# Antibody mutations at the surface of a protochlorophyllide reductase-like domain

The starting design was an antibody Fv modelled against a cyanobacterial (Cyanophyceae) protein containing a light-independent protochlorophyllide reductase subunit B-like C-terminal domain.

Target sequence: MPTIENKLWKIRQKIMEWSPEAEAKLKEIPFFVRPAARKKIEKFAIDKQETLITVELYLQAKAKFN

Starting design: VH: QVQLVQSGAEVKKPGSSVKVSCKASGGSSSYLNVHWVRQAPGQGLEWMGEIVTAFGFLDYNQRFKGRVTITADESTSTAYMELSSLRSEDTAVYYCARTFKDPSGIEYEIWGQGTLVTVSS VL: DIVMTQTPLSLSVTPGQPASISCRSSQSLVRSYGDNLLHWYLQKPGQSPQLLIYEASNRFSGVPDRFSGSGSGTDFTLKISRVEAEDVGVYYCMQTYGYPYTFGQGTKLEIK

Predicted complex (target, then binder):
């Protein structure tokens, strides 16, 4: 089960990856908002034990914070 | 046209607090996002913190060690920055700044006019 | 904190001549897919700062095309192809890669 150990290591190091589509979604919001949004969405992903920000995860996080 | 209008200049004694307001007027926006940046006389720019109401986001530059409190009132489109336990080195111009998009998707960055806070005994 | 170092700190330019300002960060500012979270501001005398270039190389709305940005990672450059009198002021680089956001010390541009 190397995936579980690799995922835990990434979570401990706060290594978050964003898909190209999720990065494009982030660019739809105003410039100064993007770093704040990124930080909150990454925390949402960490709480769900995810290491990849997909468009689906982005939309889930955005909906929760609205 | 969108503007950020800040409260007027203040003269304060060491140990007191100051609260600077930053009112967004003109245009329309569904949320409030404000950065606070200060500039001591003849010096560079220093980021103090940020509030983004849409994400419940609030973060501060740790160099201020809890002396900064940033709040927002969406109903009046006004953000506030309060700096407590003032020292002479807090003498600076305090700016608020914001970005937003208009209905056509064009992005704007707007800065307030700045608020001079002078701390002297 | 990410330290931003600008060079030169002062620059005197004959009108119509080019100018170049360097910014170096204490760590890489590159995120996924090559985005560099480095921005350039101009503060004209007596005014609030204004954004010129975002994400290293993108001109912000309304900025003349004589301004250009380049660089990646830790080394960034702002260029003005032909300096005009209205370009005087202090130029700052700023990073939004990590909190707290930090600025370079500024580069004062003057006309000689």
């Amino acid at each position: 089960m190397p995936t579980i150990e690799n995922k835990l290591w990434k979570i401990r190091q706060k290594i978050m990856e964003w898909s190209p589509e999720a990065e494009a979604k982030l660019k739809e919001i105003p410039f100064f908002v993007r770093p704040a949004a990124r930080k909150k969405i990454e925390k949402f992903a960490i709480d769900k034990q995810e290491t990849l920000i997909t468009v689906e995860l982005y939309l889930q996080a955005k909906a929760k914070f609205n | 046209q969108v503007q950020l209008v800040q409260s007027g200049a203040e003269v304060k004694k060491p140990g007191s607090s100051v609260k600077v307001s930053c009112k967004a007027s003109g245009g329309s926006s569904s949320y409030l996002n404000v950065h606070w940046v200060r500039q001591a006389p003849g010096q560079g720019l220093e980021w103090m913190g940020e509030i983004v109401t849409a994400f419940g986001f609030l973060d501060y530059n740790q160099r201020f060690k809890g002396r900064v409190t940033i709040t927002a009132d969406e109903s009046t489109s006004t953000a506030y920055m309060e700096l407590s336990s003032l020292r002479s080195e807090d003498t600076a111009v305090y700016y608020c700044a914001r970005t937003f998009k208009d209905p056509s998707g064009i992005e704007y960055e707007i800065w307030g006019q700045g608020t001079l806070v002078t701390v002297s005994s | 904190d990410i330290v931003m170092t600008q060079t030169p700190l002062s620059l005197s330019v004959t009108p119509g001549q080019p100018a170049s300002i360097s910014c170096r960060s204490s760590q890489s500012l590159v995120r996924s897919y090559g985005d560099n979270l480095l921005h350039w501001y101009l503060q004209k005398p007596g005014q609030s700062p204004q954004l010129l270039i975002y994400e290293a190389s993108n001109r912000f709305s309304g900025v003349p095309d004589r301004f250009s940005g380049s660089g990646s990672g830790t080394d960034f450059t702002l260029k003005i192809s032909r300096v005009e009198a209205e370009d005087v002021g202090v130029y700052y680089c700023m990073q939004t890669y990590g909190y707290p956001y930090t600025f370079g010390q500024g580069t004062k541009l003057e006309i000689k």

Residues are numbered sequentially along each chain, with HC and LC marking the antibody's heavy and light chains. Both chains gathered around a hydrophobic stretch of the target. LC H39, L51 and Y54 met target F31, while HC H35, T99 and E109 met target F32, and HC F55 lay against target V33, A37 and F65. Around this core, acidic side chains paired with target K27, R34 and K39.

All structures and effects described here are computational predictions, and none has been checked by experiment. Each round was compared with the parent sequence, meaning the best design up to that point.

## Round 1: HC E107L

HC E107L was computed to be unfavorable and was dropped. In CDR-H3, the glutamate had formed a salt bridge with target R34 and a hydrogen bond to the backbone of target F31. Leucine's side chain can make neither, which probably explains the loss, although its own placement was uncertain.

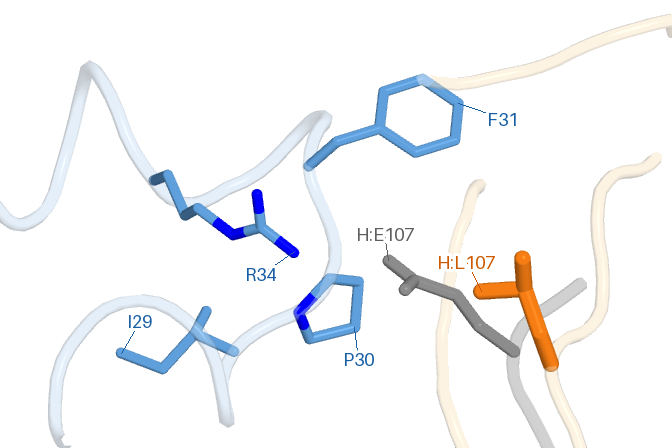
HC E107L is shown with target I29, P30, F31 and R34, with the old side chain gray, the new one orange and the target blue. These views use one predicted model apiece and draw its polar contacts as dashes; the text follows the consensus of the predictions, so the two can differ.

## Round 2: HC G56R

HC G56R gave a predicted gain and entered the parent sequence. The CDR-H2 glycine had only grazed target K40, whereas the arginine hydrogen-bonded to it through its own backbone. Neighboring HC F55 also reached target I29, while LC L51 left target F31. The benefit may have come partly from how the loop settled.

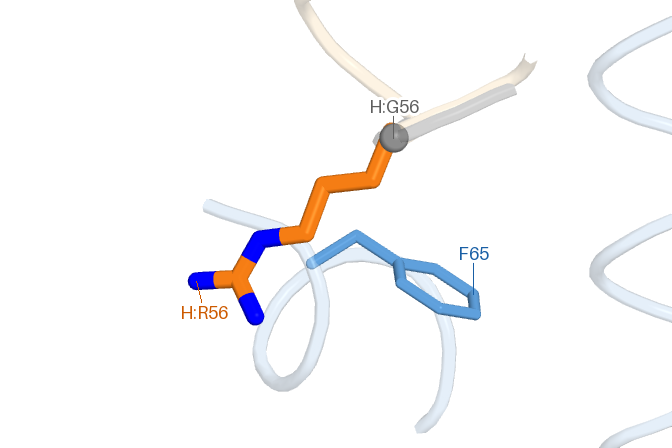
HC G56R is shown beside target F65.

## Round 3: LC Y33N

LC Y33N was computed to be favorable and was kept. The CDR-L1 tyrosine had rested across target S19, P20 and E23, hydrogen-bonding to the backbone of target W18. Asparagine instead hydrogen-bonded to target E23, and LC D35 no longer sat close to that like charge. A compact amide apparently suited this acidic edge.

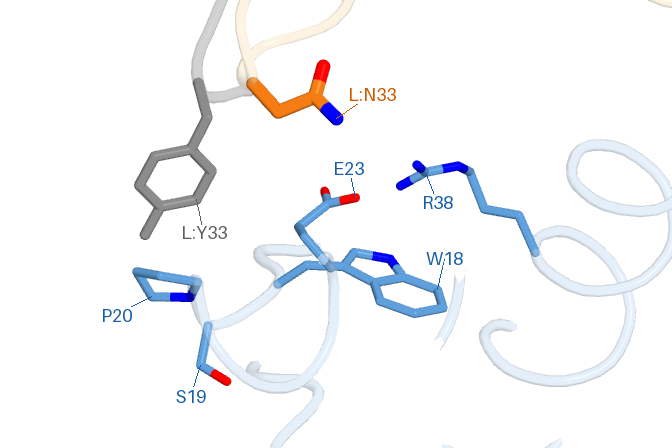
LC Y33N appears with target W18, S19, P20, E23 and R38.

## Round 4: HC E107D

HC E107D was predicted to be neutral, so the parent sequence stood. The shorter acid preserved both the salt bridge to target R34 and the hydrogen bond to the target F31 backbone, suggesting that the carboxylate mattered more than its reach. Elsewhere, HC D59 lost its pairing with target K39.

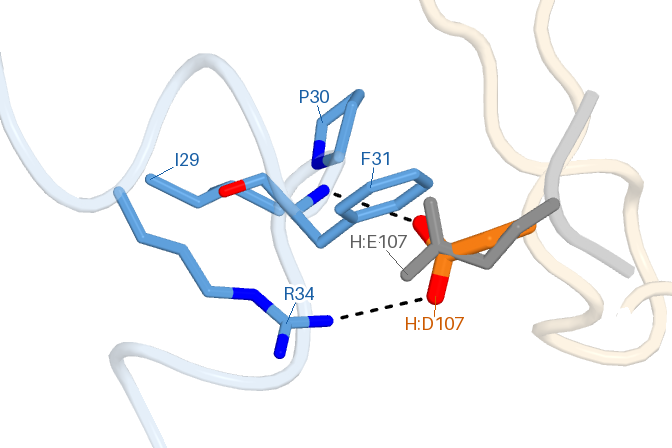
HC E107D is drawn with target I29, P30, F31 and R34.

## Round 5: HC Y31F and LC D35N

Together, HC Y31F and LC D35N produced a predicted loss, and neither was kept. In CDR-H1, phenylalanine gave up the tyrosine's contacts with target P30 and V33, and HC F55 separated from target F65. Neutralizing LC D35 removed its salt bridge to target K27. That was a plausible cost, but the two mutations were not tested separately.

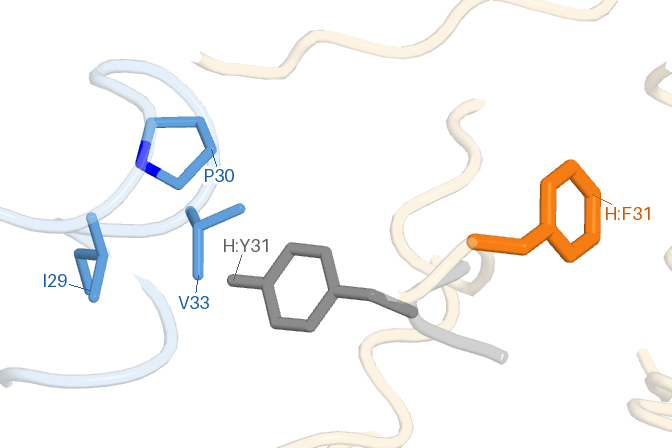
HC Y31F is shown with target I29, P30 and V33.

## Round 6: HC D59E

HC D59E left the prediction essentially unchanged and was not adopted. Either acid at this CDR-H2 position paired with target K39, whose long, flexible side chain could presumably accommodate both lengths. HC Y31 lost contact with target P30 and V33 without an evident penalty.

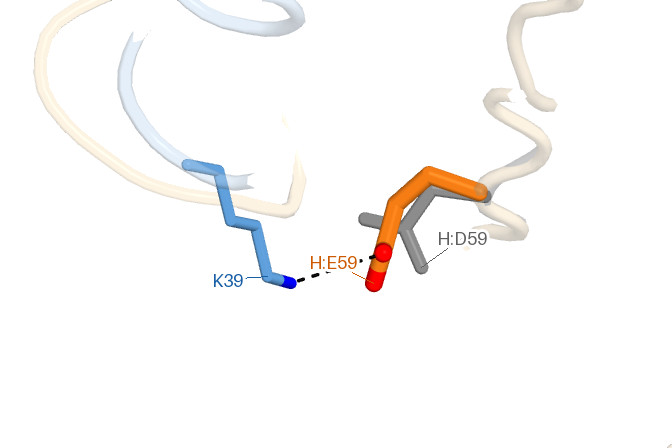
HC D59E appears beside target K39.

## Round 7: HC T99V

HC T99V was computed to make little difference and was set aside. Valine, similar in shape to threonine but nonpolar, kept this CDR-H3 position against target F32 and added target P30. Losses elsewhere may have offset that addition, including the contact between HC E109 and target F32.

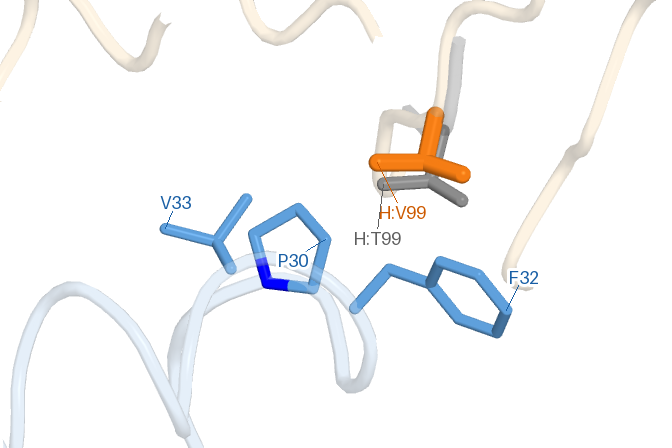
HC T99V is drawn with target P30, F32 and V33.

## Round 8: HC K101N

A predicted loss followed HC K101N, so lysine stayed. This CDR-H3 residue had stretched along target E28, I29 and P30 and hydrogen-bonded to the backbone of target K27 and E28. Asparagine retained only the P30 contact. Lysine's reach seemed to outweigh any repulsion from nearby target R34.

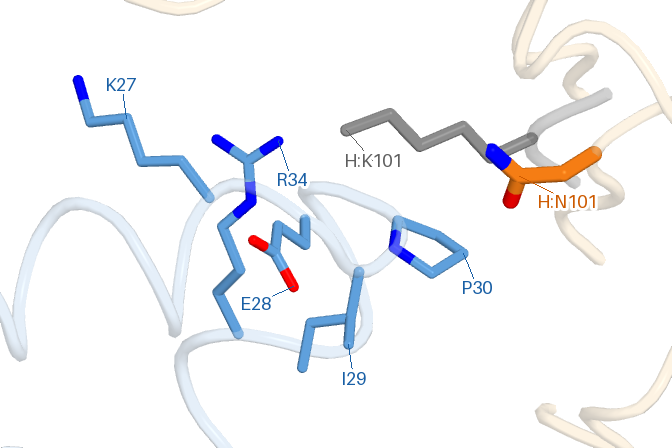
HC K101N is shown with target K27, E28, I29, P30 and R34.

## Round 9: HC Y31K/E107D

HC Y31K/E107D was computed to be favorable, and both mutations were carried forward. Aspartate maintained the links to target F31 and R34. Lysine abandoned the tyrosine's contacts with target P30 and V33 and merely brushed target N66. Because E107D alone had been neutral in the same parent sequence, the gain pointed to Y31K or the combination, though the contacts did not explain it.

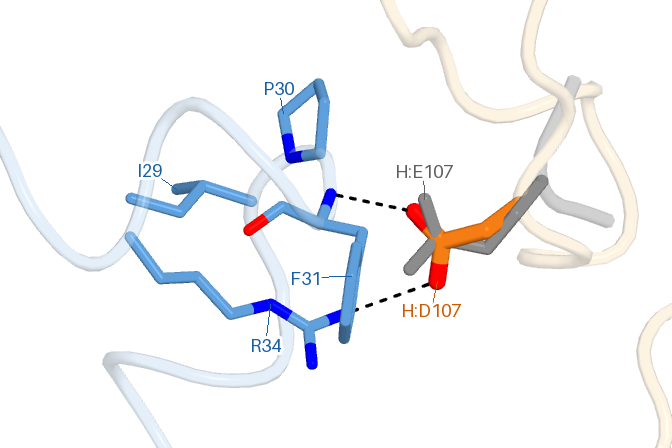
HC E107D appears with target I29, P30, F31 and R34.

## Round 10: HC T99S and LC F60A

HC T99S with LC F60A yielded a predicted gain and became the parent sequence. In the preceding model, threonine had pressed against target F31 and F32 and hydrogen-bonded to the F32 backbone, but serine only skimmed this region. LC position 60, in CDR-L2, had no persistent target contact before or after.

Nearby, HC D107 gained contact with target P30 and HC E109 with target F31, while LC Y99 lost its hydrogen bond to target A36. The smaller side chains may have let the loops resettle, but neither mutation could be credited alone.

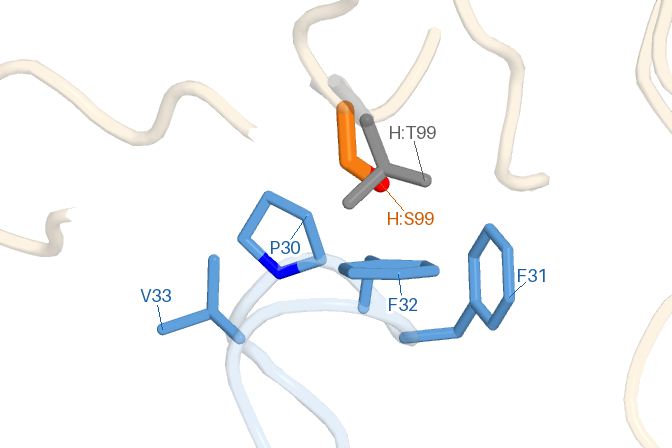
HC T99S is drawn with target P30, F31, F32 and V33.

## Round 11: HC A54I/F57S

HC A54I/F57S brought neither a predicted gain nor a loss and was not retained. In CDR-H2, isoleucine made only glancing contacts, and serine stayed against target K40 but lost target A36. HC F55 slipped off target I29 and V33, while HC D59 regained its salt bridge to target K39, perhaps in compensation.

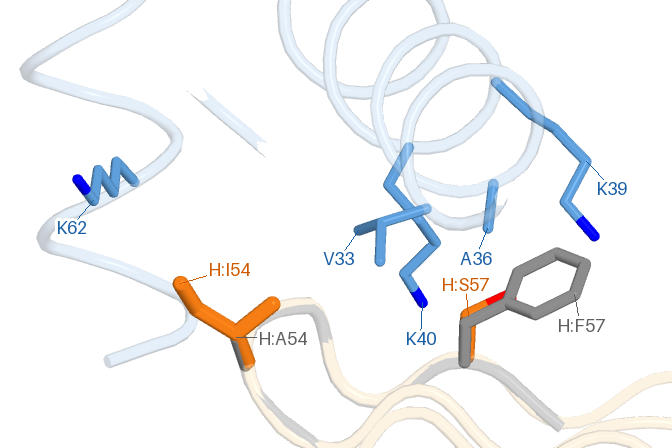
HC A54I/F57S is shown with target V33, A36, K39, K40 and K62.

## Round 12: HC S99V/E109W

HC S99V/E109W was computed to be strongly unfavorable and was discarded. Valine contacted target P30 and F32, while tryptophan met target F32 in place of the glutamate's partner, F31. HC K101 lost its hydrogen bond to the target K27 backbone, although CDR-L3 gained contacts. Valine had been tolerated in an earlier parent sequence, so crowding of CDR-H3 by tryptophan was a possible, unproven cause.

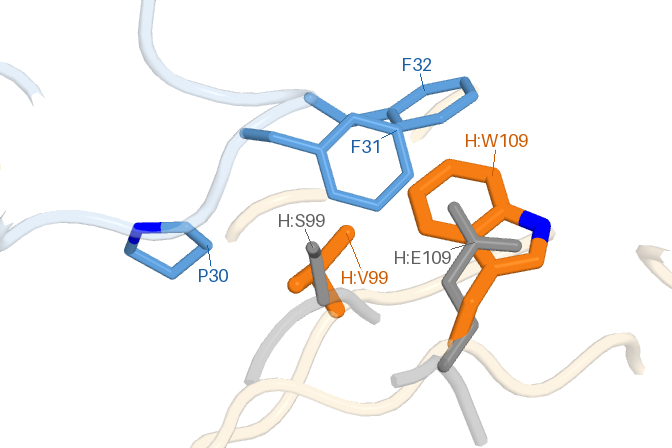
HC S99V/E109W appears with target P30, F31 and F32.

## Round 13: HC F55M/S99M

HC F55M/S99M caused a large predicted loss, leaving the parent sequence in place. The phenylalanine had spanned target I29, V33, A37, K40, I41 and F65, of which methionine kept only A37, K40 and F65. HC M99 lay against target P30, F31 and F32, and HC E109 lost its F31 contact. Thinner coverage at HC 55, added bulk at HC 99, or both could have been responsible.

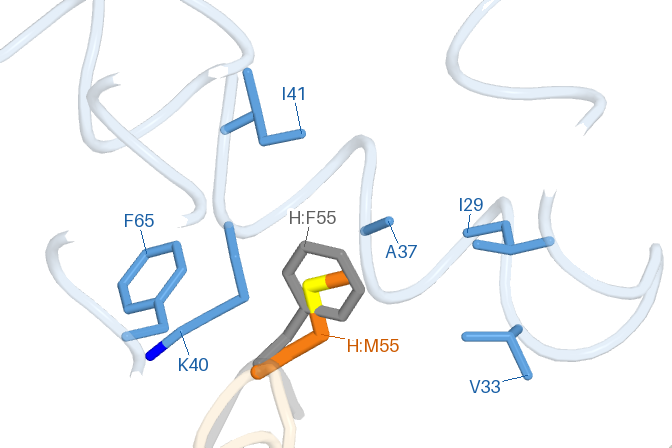
HC F55M is drawn with target I29, V33, A37, K40, I41 and F65.

## Round 14: LC T96N

LC T96N was computed to be about neutral and was not carried forward. Both threonine and asparagine at this CDR-L3 position touched target F32, and HC V52 picked up target V33. The site appeared to accept either small polar side chain.

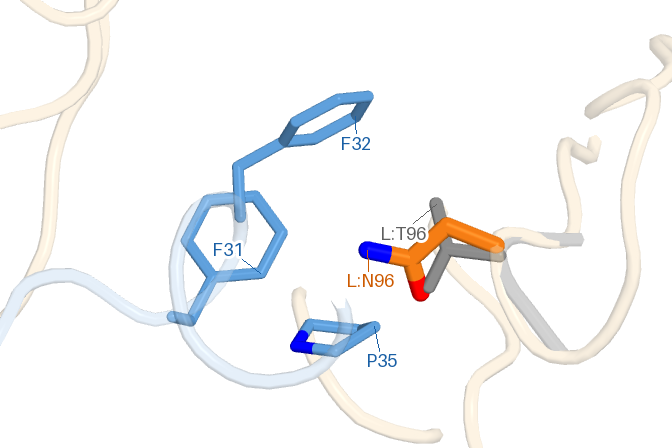
LC T96N is shown with target F31, F32 and P35.

## Round 15: HC F55Y

With HC F55Y, the prediction held level, and phenylalanine remained. Tyrosine covered the same target patch except for I41. The shared aromatic ring probably supplied the useful packing, with the hydroxyl adding no net benefit.

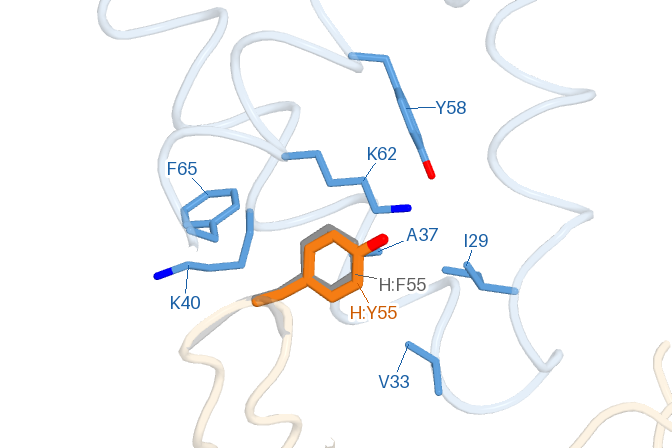
HC F55Y appears with target I29, V33, A37, K40, Y58, K62 and F65.

## Round 16: HC F55V/D107F

HC F55V/D107F led to a large predicted loss and was rejected. Valine gained target A36 but fell short of target I29, V33 and I41. The new phenylalanine touched target I29, P30 and R34 without the aspartate's salt bridge or hydrogen bond, and HC K101 lost its packing against target I29 and P30. Both mutations plausibly contributed.

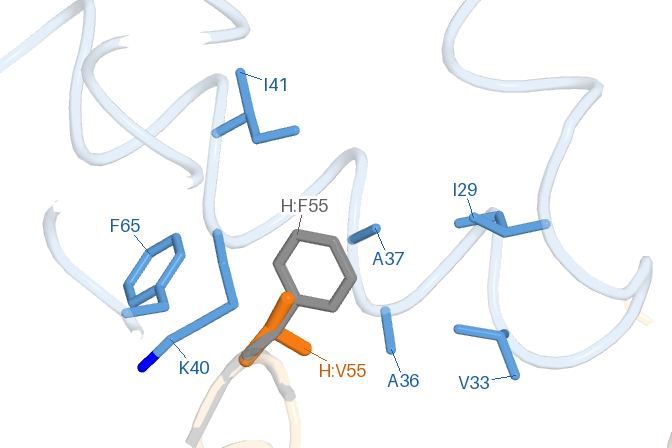
HC F55V is drawn with target I29, V33, A36, A37, K40, I41 and F65.

## The resulting design

The best design was the parent sequence established in round 10, carrying HC Y31K/G56R/T99S/E107D and LC Y33N/F60A. It was computed to be far more favorable than the start, and its interface was modelled with confidence.

Final design: VH: QVQLVQSGAEVKKPGSSVKVSCKASGGSSSKLNVHWVRQAPGQGLEWMGEIVTAFRFLDYNQRFKGRVTITADESTSTAYMELSSLRSEDTAVYYCARSFKDPSGIDYEIWGQGTLVTVSS VL: DIVMTQTPLSLSVTPGQPASISCRSSQSLVRSNGDNLLHWYLQKPGQSPQLLIYEASNRASGVPDRFSGSGSGTDFTLKISRVEAEDVGVYYCMQTYGYPYTFGQGTKLEIK

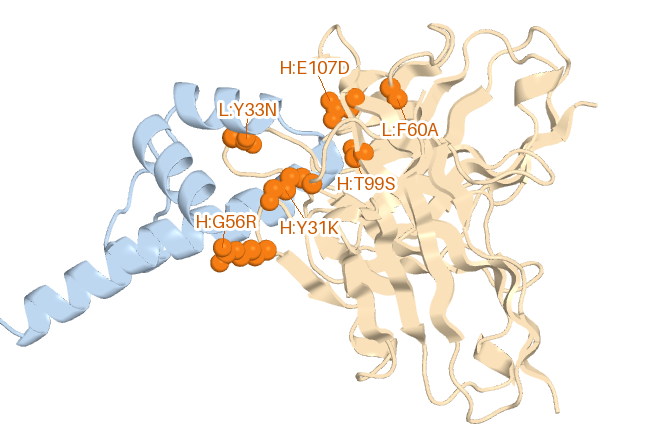
The final complex is shown with the target pale blue, the antibody pale orange and side chains that differ from the start as orange spheres.

## What this target wants from a binder

The predictions favored a binder that enclosed the target's adjacent phenylalanines, with LC H39, L51 and Y54 around target F31, and HC H35 and LC M94, T96 and Y101 around target F32. The patch formed by target I29, V33, A37 and F65 was best served by phenylalanine or tyrosine at HC 55.

Around this core, the models preferred an acid of either length at HC 107 for target R34, lysine at HC 101 to reach the target backbone, arginine at HC 56 near target K40 and F65, and asparagine at LC 33 for target E23. Paired mutations gave less direct support to lysine at HC 31, serine at HC 99, alanine at LC 60 and a retained acid at LC 35.

The predictions argued against hydrophobic replacements at HC 107 and against shortening HC K101 to asparagine. Combinations that removed the ring at HC 55, or put methionine at HC 99 or tryptophan at HC 109, fared worst. Even beside a hydrophobic patch, extra nonpolar bulk did not reliably improve predicted binding.